# Mutating an antibody Fv against a DUF995 domain-containing protein

The binder covered a lysine-rich surface of strands and loops on a DUF995 domain-containing protein from Gammaproteobacteria. All structures and binding effects described here were predicted by computer, not measured.

Target sequence: MFQEGQMNSTSRLYRDLFTTICTFLVITCTPLNALAKDLTGDEVAALISGNTVEAIHVSRGYKITTYYAPDGSYIQLSKGKRQQGKWHIDDNGCLCKQRGGKGGECRLIVEDGAIWKAYKIPRNMMKQRKHKRDFIKITQGNPNKL

Starting Fv: VH: QVQLKQSDAELVKPGASVKISCKASGYNFTESILHWVKQKPEQGLDWIGYILALNDNTKYNEKFKDKVTLTADKSSSTASMHLNSLTSEDSAVYFCKRWEGDIEYWGQGTTLTVSS VL: DILMTQSHKFMSTSVGDRVSITCKASQDIENELAWYQQKPGRSPKVLIYSASTRATGVPDRFTGSGSGTDFTLTISNVQSEDLTDYFCQQEYDALNTFGVGTKLELK

Predicted complex (target, then binder):
């Protein structure tokens, strides 16, 4: 721990290194860490398979609780309604969910601080990805017996 | 029973700052997103932003990001909207809203009048 | 931004009629659209979400339809309390964009 009196080249070096590290961390925590924190398909599977995810629908604000079974099935409670379907990881590493209908919903999972964010990727790559969910809690197993 | 009770109407001078509060009761304040909406007479509704009280995560409409700061106090279950550098264009009714169970709840609205 | 356009600011009708209010999105928003009702001096109230799902407590004379960019709120058997303002709102992204509203008036 640095204290008074010992101002020398080592103290300046620590201050310079610390300033450089903080500046570098700020730069790397914005755009590059966002790209580095896009989860791979294997990382998404490790995060959710066999687990219960509590997420927030960001546009409406309500909580969604989903158990992702290792066999690729899911059970979800949203707005008091239970729904079932299938989940998988697609070739792009996105989490896809289908409710027995055609055209599943696929989302990119991004680690962002203490939570994960789920984004829809528009077919038109000139448009920004759409922030759909905040995953606020992940619990091992199916503790809510969904 | 879920309720969102907003602070009383405000009459303020241009250049001042104001805090509009939204107190939640009867449910889990931290695990949903609370949204703020502005309404000027005869001009419809403008979305301002949201806050997730769990971690103070916010998102703002770019139109309001330099005007508005959203905060949340978990201990009192109260969200607040801070508006700065007030002008007559800020005169409006401001609403908070959030979803609980299968119902979307709205506060009663807070009328802000900025008058010289 | 996703722009929400309600082409008619005012519409005239009579009690007992069937009326349709339209809303157009500037891009494909799938079924992620809500309809709100607002009475004078009151907070907005959600009627329909996810384009066609009626919110709890909303009478079945209110129906929502459409997907993609074109959406319709239909009120069958209009009642006197229905003569008020209606707004559409996209739920597709967190930047909640509202239409300017349609006022339903007595003919």
């Amino acid at each position: 721990m640095f204290q008074e009196g010992q101002m020398n080249s080592t103290s300046r070096l620590y201050r310079d290194l610390f300033t450089t590290i903080c500046t570098f961390l700020v730069i790397t925590c914005t755009p590059l860490n966002a790209l580095a924190k896009d989860l791979t398909g294997d990382e998404v599977a490790a995060l959710i398979s066999g687990n219960t995810v509590e997420a927030i629908h960001v546009s409406r604000g309500y909580k969604i609780t989903t158990y992702y079974a290792p066999d690729g099935s899911y059970i979800q409670l949203s707005k008091g309604k239970r729904q079932q379907g299938k989940w998988h990881i697609d070739d792009n590493g996105c989490l896809c969910k289908q409710r027995g209908g055609k055209g599943g919903e696929c989302r990119l999972i991004v680690e962002d601080g203490a939570i994960w964010k789920a984004y829809k990727i528009p077919r038109n790559m000139m448009k920004q990805r759409k922030h759909k969910r905040d995953f606020i809690k992940i619990t091992q197993g199916n503790p809510n017996k969904l | 029973q879920v309720q969102l009770k907003q602070s009383d109407a405000e009459l303020v001078k241009p250049g001042a700052s104001v805090k509009i509060s939204c107190k939640a009761s009867g449910y889990n304040f931290t695990e949903s997103i609370l949204h703020w909406v502005k309404q000027k007479p005869e001009q419809g509704l403008d979305w301002i932003g949201y806050i997730l009280a769990l971690n103070d995560n916010t998102k703002y409409n770019e139109k309001f990001k330099d005007k508005v700061t959203l905060t949340a106090d978990k201990s009192s279950s109260t969200a607040s909207m801070h508006l700065n550098s007030l002008t007559s264009e800020d005169s409006a009714v401001y609403f908070c809203k959030r979803w609980e169970g299968d119902i979307e709840y709205w506060g009663q609205g807070t009328t802000l009048t900025v008058s010289s | 931004d996703i722009l929400m356009t309600q082409s008619h600011k005012f519409m005239s009708t009579s009690v007992g009629d069937r009326v349709s209010i339209t809303c157009k999105a500037s891009q494909d928003i799938e079924n992620e659209l809500a309809w709100y009702q607002q009475k004078p001096g009151r907070s907005p109230k959600v009627l329909i979400y996810s384009a066609s799902t009626r919110a709890t407590g909303v009478p079945d004379r209110f129906t929502g339809s459409g997907s993609g960019t074109d959406f319709t709120l239909t009120i069958s058997n209009v009642q006197s309390e229905d003569l008020t303002d209606y707004f559409c709102q996209q739920e597709y992204d967190a930047l909640n964009t509202f239409g300017v509203g349609t006022k339903l008036e007595l003919k």

Numbering is sequential along each chain. Binder residues are labelled heavy or light, and all others belong to the target.

At the start, both chains met the loop formed by V58, S59 and R60, while acidic light-chain residues paired with K120, K130 and K132. Each step was compared with the baseline, the best design up to that point.

## Heavy L to F at position 52 and G to Y at 101; light E to Y at 91 and N to L at 96

These four mutations gave a poorer predicted binder and were dropped. Heavy F52 packed against I56, D134 and I136, and heavy Y101 against K79, where the old residues had made little contact. Light Y91 and L96 behaved much like their predecessors. However, heavy E104 lost its salt bridge to R60, which may have outweighed the added packing.

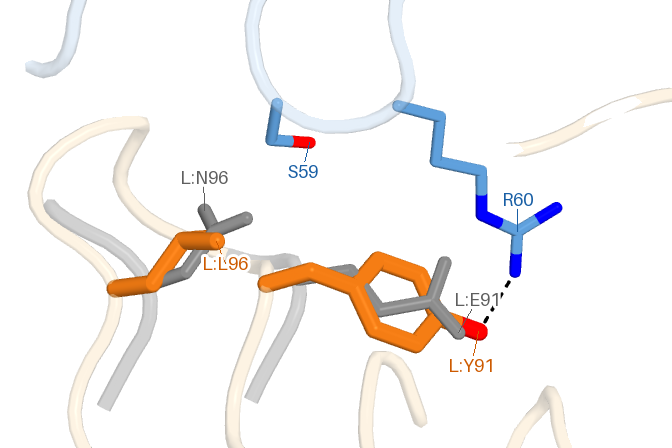
Light E to Y at position 91 and N to L at 96 beside S59 and R60, with old side chains gray, new ones orange and target residues blue. Here and below, any dashes link polar atoms that lie close in one sampled model; the text follows the consensus of the predictions, so the two can differ.

## Heavy K to T at position 59

The result was a better predicted binder, which became the baseline. In CDR-H2, the lysine had only grazed H131, whereas threonine hydrogen bonded to K117. Heavy Y50 also gained packing on V58 and a hydrogen bond to D134. A small, neutral hydroxyl side chain probably suited this basic patch better than another positive charge.

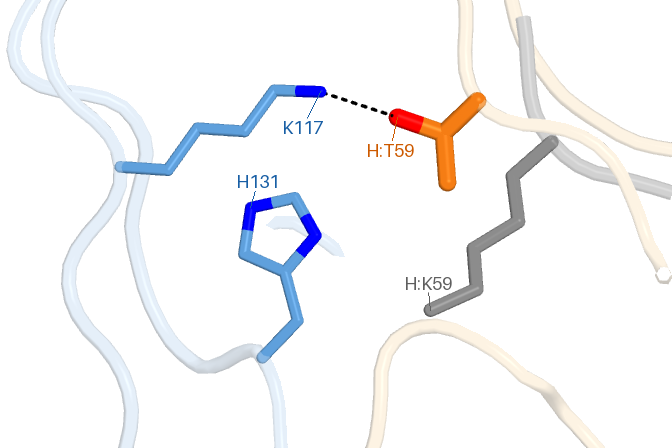
Heavy K to T at position 59, with K117 and H131.

## Light E to D at position 91

Predicted binding was about the same, so the baseline stood. The shorter CDR-L3 acid kept its backbone hydrogen bond to S59, packed against that residue and formed a salt bridge with R60. Light N96 lost its hydrogen bond to S59, perhaps offsetting the gain.

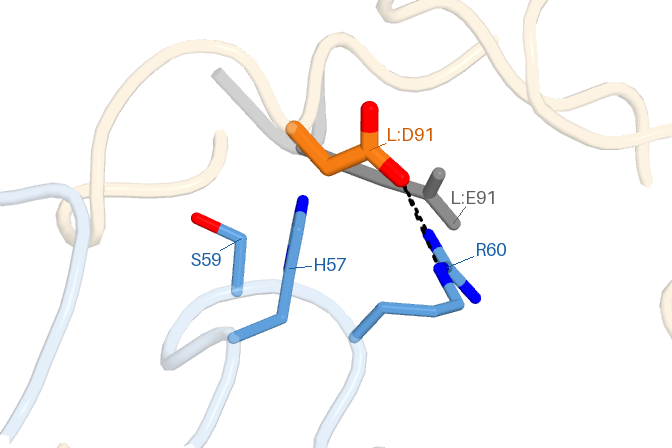
Light E to D at position 91, with H57, S59 and R60.

## Heavy H to Y at position 35

Tyrosine made a poorer predicted binder and was not kept. Like the CDR-H1 histidine, it hydrogen bonded to the V58 backbone, and it also reached the G61 backbone and packed along S59 to G61. Yet light E32 lost its hydrogen bond to H57, and light D93 and A94 lost theirs to H131. The larger ring may have shifted the target away from these partners.

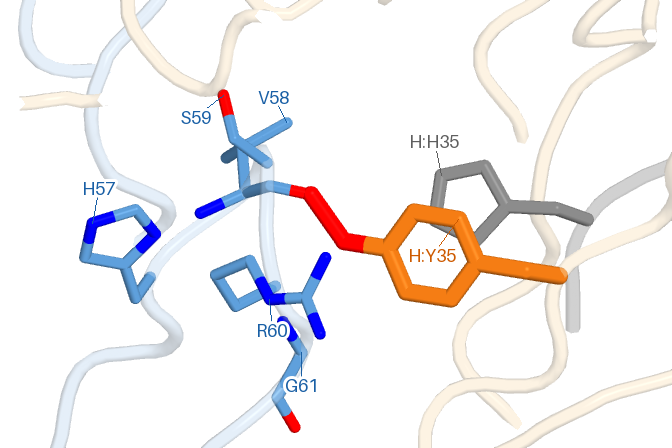
Heavy H to Y at position 35, with H57 through G61.

## Heavy I to L at position 33; light E to H at 91 and Y to Q at 92

This combination was a far poorer predicted binder and was discarded. Heavy L33 still packed on I56 and V58, adding G61, and light H91 kept the old contacts. Light Q92 retained the backbone hydrogen bond to K132 but lost the tyrosine's packing on K120 and K130 and its hydrogen bond to K120. That loss is a plausible cause, though it was not isolated.

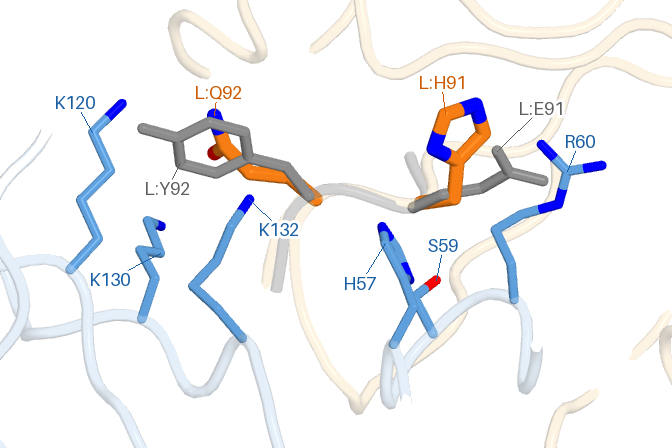
Light Y to Q at position 92 and E to H at 91, with H57, S59, R60, K120, K130 and K132.

## Light Y to R at position 92

With arginine here, the design was a far poorer predicted binder, and the tyrosine stayed. The backbone bond to K132 survived, but the ring's contacts gave way to a positive charge near K120 and K132. Neighbouring light D93 also lost its hold on K130 and H131. Repulsion and lost packing probably both contributed.

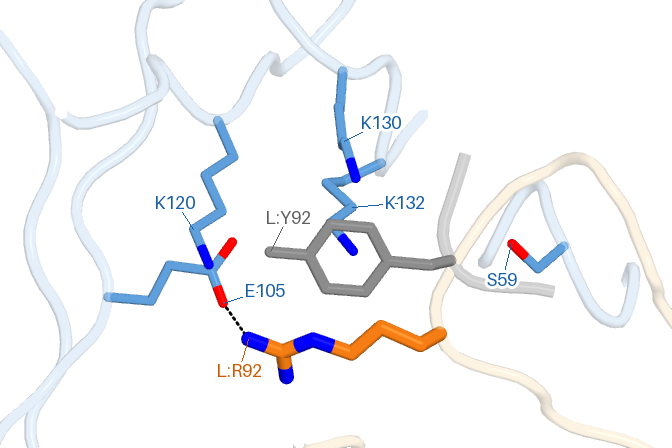
Light Y to R at position 92, with S59, E105, K120, K130 and K132.

## Heavy E to W at position 31 and H to T at 35; light N to Y at 96

A far poorer predicted binder resulted, and none of these mutations was retained. Previously, heavy E31 had paired with K63, while heavy H35 and light N96 had hydrogen bonded to the V58 backbone and S59, respectively. The new design could not be placed reliably on the target, so contacts cannot say which mutation was responsible.

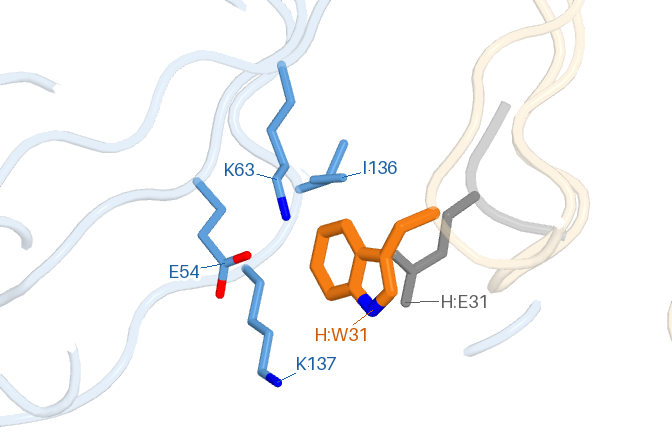
Heavy E to W at position 31, with E54, K63, I136 and K137.

## Light Y to H at position 92

Histidine left predicted binding essentially unchanged and was not adopted. It lost the contacts with K120 but kept the packing on K130 and the backbone bond to K132, adding another hydrogen bond to K132. Light Q27 also reached K127 and K130. A largely neutral, polar ring thus seemed able to stand in for tyrosine among the lysines.

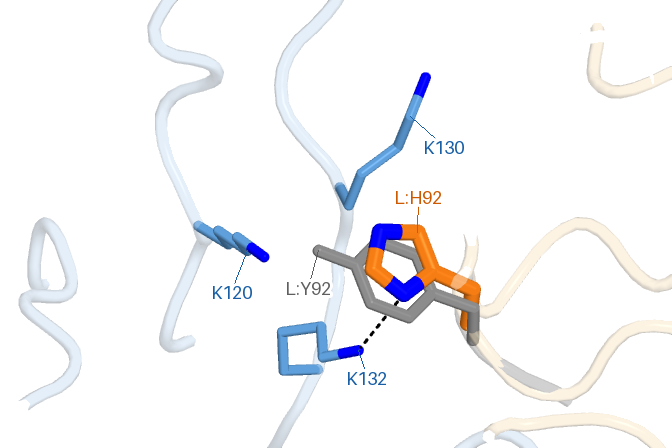
Light Y to H at position 92, with K120, K130 and K132.

## Heavy S to G at position 32, A to L at 53 and T to D at 58; light N to Q at 96

Together these made a better predicted binder, and all four entered the baseline. Their own contacts did not explain the gain. Heavy G32 only brushed G61, heavy L53 and D58 had no stable partner, and light Q96 lost the asparagine's hydrogen bond to S59. The effect may have been indirect, since heavy D102 gained a salt bridge with R60 and heavy L52 packed on D134.

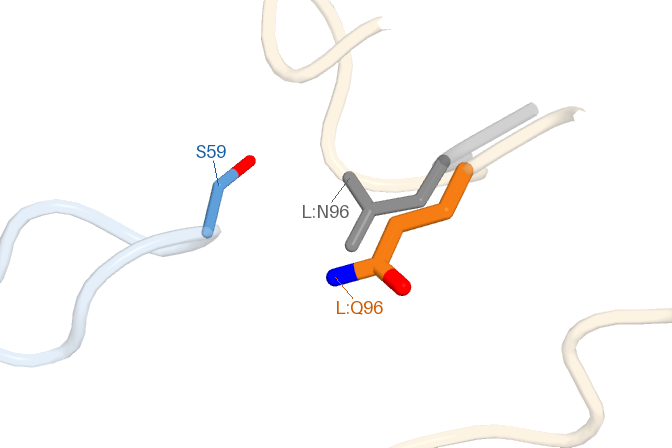
Light N to Q at position 96, with S59.

## Heavy I to F at position 33, L to F at 52 and N to R at 55; light Y to F at 92

The design became a far poorer predicted binder and was set aside. No dependable pose emerged. Heavy I33 and L52 had both packed on I56, so larger rings may have crowded that patch. Heavy R55 also added positive charge where asparagine had skimmed I115 and I136, and light F92 lacked the hydroxyl that had bonded to K120. These effects could not be separated.

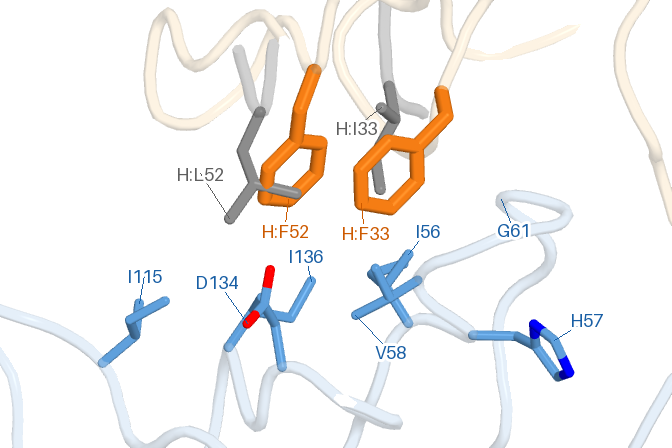
Heavy I to F at position 33 and L to F at 52, with I56, H57, V58, G61, I115, D134 and I136.

## Light E to D at position 91, revisited

On the newer baseline, aspartate gave neither a better nor a poorer predicted binder, and glutamate remained. A backbone hydrogen bond to S59 was replaced by a side-chain bond and packing, apparently an even trade. No salt bridge to R60 formed this time.

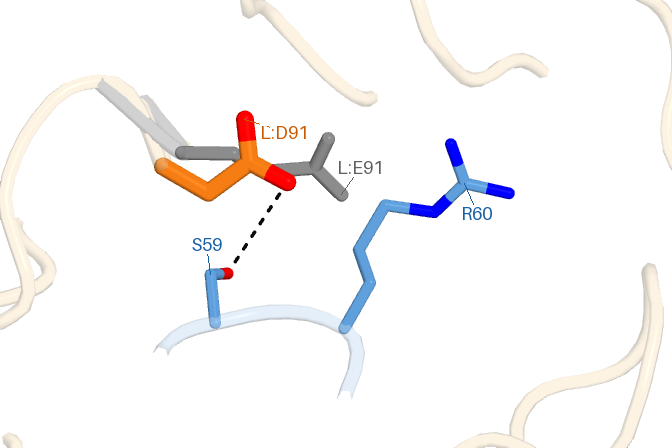
Light E to D at position 91, with S59 and R60 and the old binder laid onto the new pose.

## Light E to D at position 30

Shortening this CDR-L1 acid made little predicted difference, and the baseline was kept. It lost the salt bridge to K120 and stayed near the like charge of E105, while light E32 regained its hydrogen bond to H57. The K120 bridge therefore seemed dispensable.

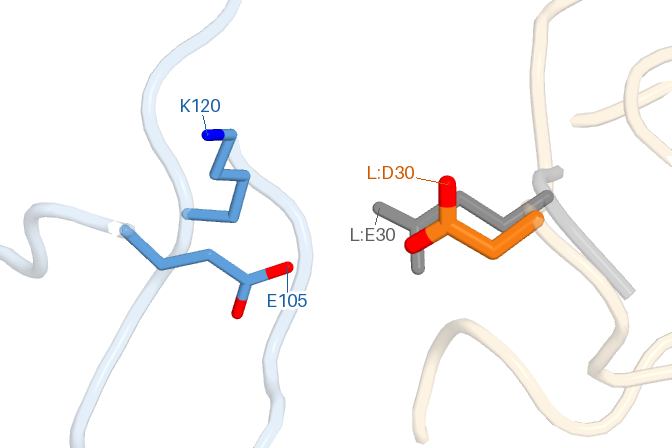
Light E to D at position 30, with E105 and K120.

## Heavy L to H at position 52 and N to F at 57; light E to Y at 32

The three mutations yielded a comparable predicted binder and were not carried forward. Heavy H52 kept the leucine's packing and added a hydrogen bond to D134, while heavy F57 extended its packing from I115 to D112. Light Y32 gave up the salt bridge with K132. Gains and losses may have cancelled.

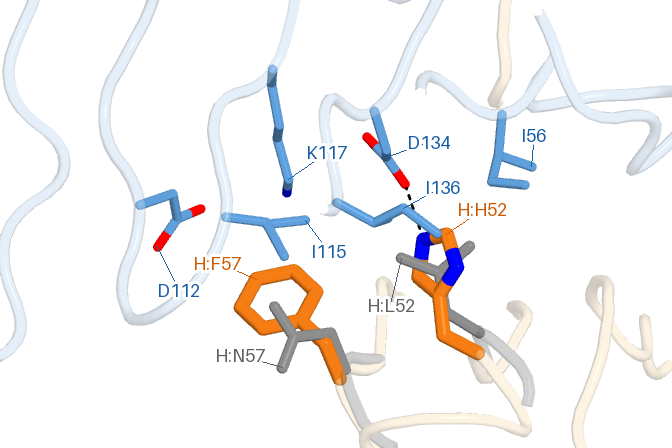
Heavy L to H at position 52 and N to F at 57, with I56, D112, I115, K117, D134 and I136 and the old binder laid onto the new pose.

## Heavy G to D at position 101; light A to H at 55 and E to D at 91

This step produced a better predicted binder, and all three mutations joined the baseline. Heavy D101 and light H55 made no lasting contact with the target. Light D91 hydrogen bonded to S59, packed on S59 and R60, and formed a salt bridge with R60, while heavy D102 lost its own. Because light D91 alone had been neutral twice, the gain probably depended on one or both accompanying mutations.

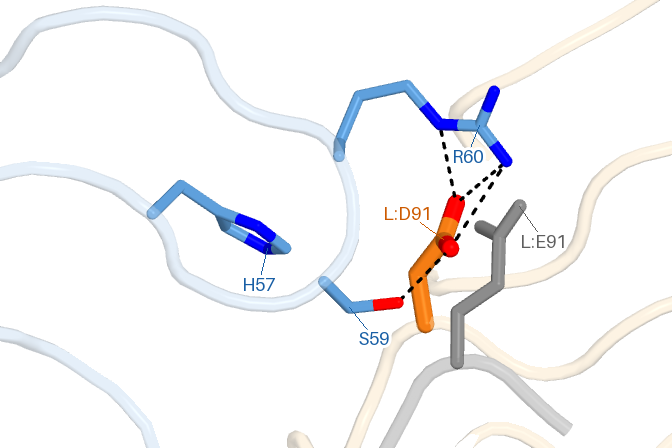
Light E to D at position 91, with H57, S59 and R60.

## Light D to G at position 93

Glycine gave a poorer predicted binder, so aspartate stayed. The CDR-L3 side chain had packed on K130 and hydrogen bonded to the H131 backbone, whereas glycine made only glancing contact with S59 and H131. Heavy Y50 also stopped packing on H131. The aspartate probably helped secure this strand.

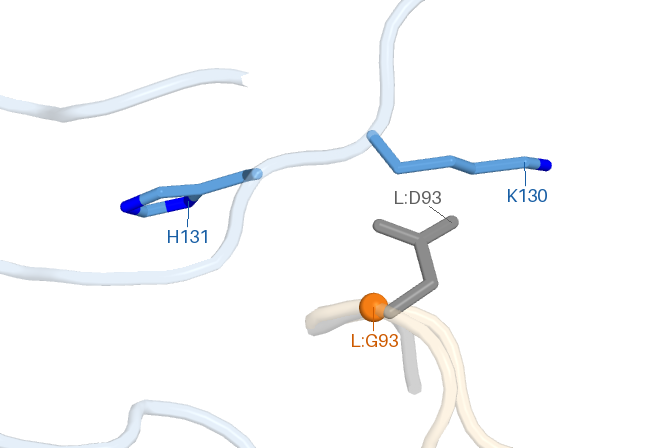
Light D to G at position 93, with K130 and H131.

## The best design

Final Fv: VH: QVQLKQSDAELVKPGASVKISCKASGYNFTEGILHWVKQKPEQGLDWIGYILLLNDNDTYNEKFKDKVTLTADKSSSTASMHLNSLTSEDSAVYFCKRWEDDIEYWGQGTTLTVSS VL: DILMTQSHKFMSTSVGDRVSITCKASQDIENELAWYQQKPGRSPKVLIYSASTRHTGVPDRFTGSGSGTDFTLTISNVQSEDLTDYFCQQDYDALQTFGVGTKLELK

This design carried heavy G32, L53, D58, T59 and D101 with light H55, D91 and Q96. It was a far better predicted binder than the start, with a confidently modelled interface.

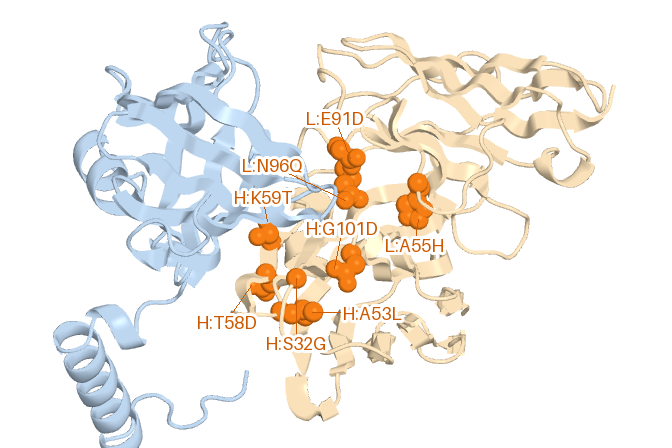
The final complex, with the target pale blue, the binder pale orange and side chains that differ from the start as orange spheres.

## What the target wants

The predictions favored surrounding R60 with acids, here heavy E104 and light D91, backed by heavy W99 packing and a hydrogen bond from light Y36. Beside it, S59 took polar partners at light 89, 91 and 96, while heavy I33, H35 and Y50 covered V58.

Along K130 to K132, they favored a tyrosine or histidine ring at light 92 and aspartate rather than glycine at light 93. Near K117, threonine at heavy 59 did better than lysine.

The changes to avoid were positive charge facing the lysines, tyrosine at heavy 35 and removal of the light 93 side chain. Phenylalanine at heavy 52 appeared only in poorer predicted binders, though never alone. Extra local contacts did not reliably help, particularly when hydrogen bonds or salt bridges were lost elsewhere.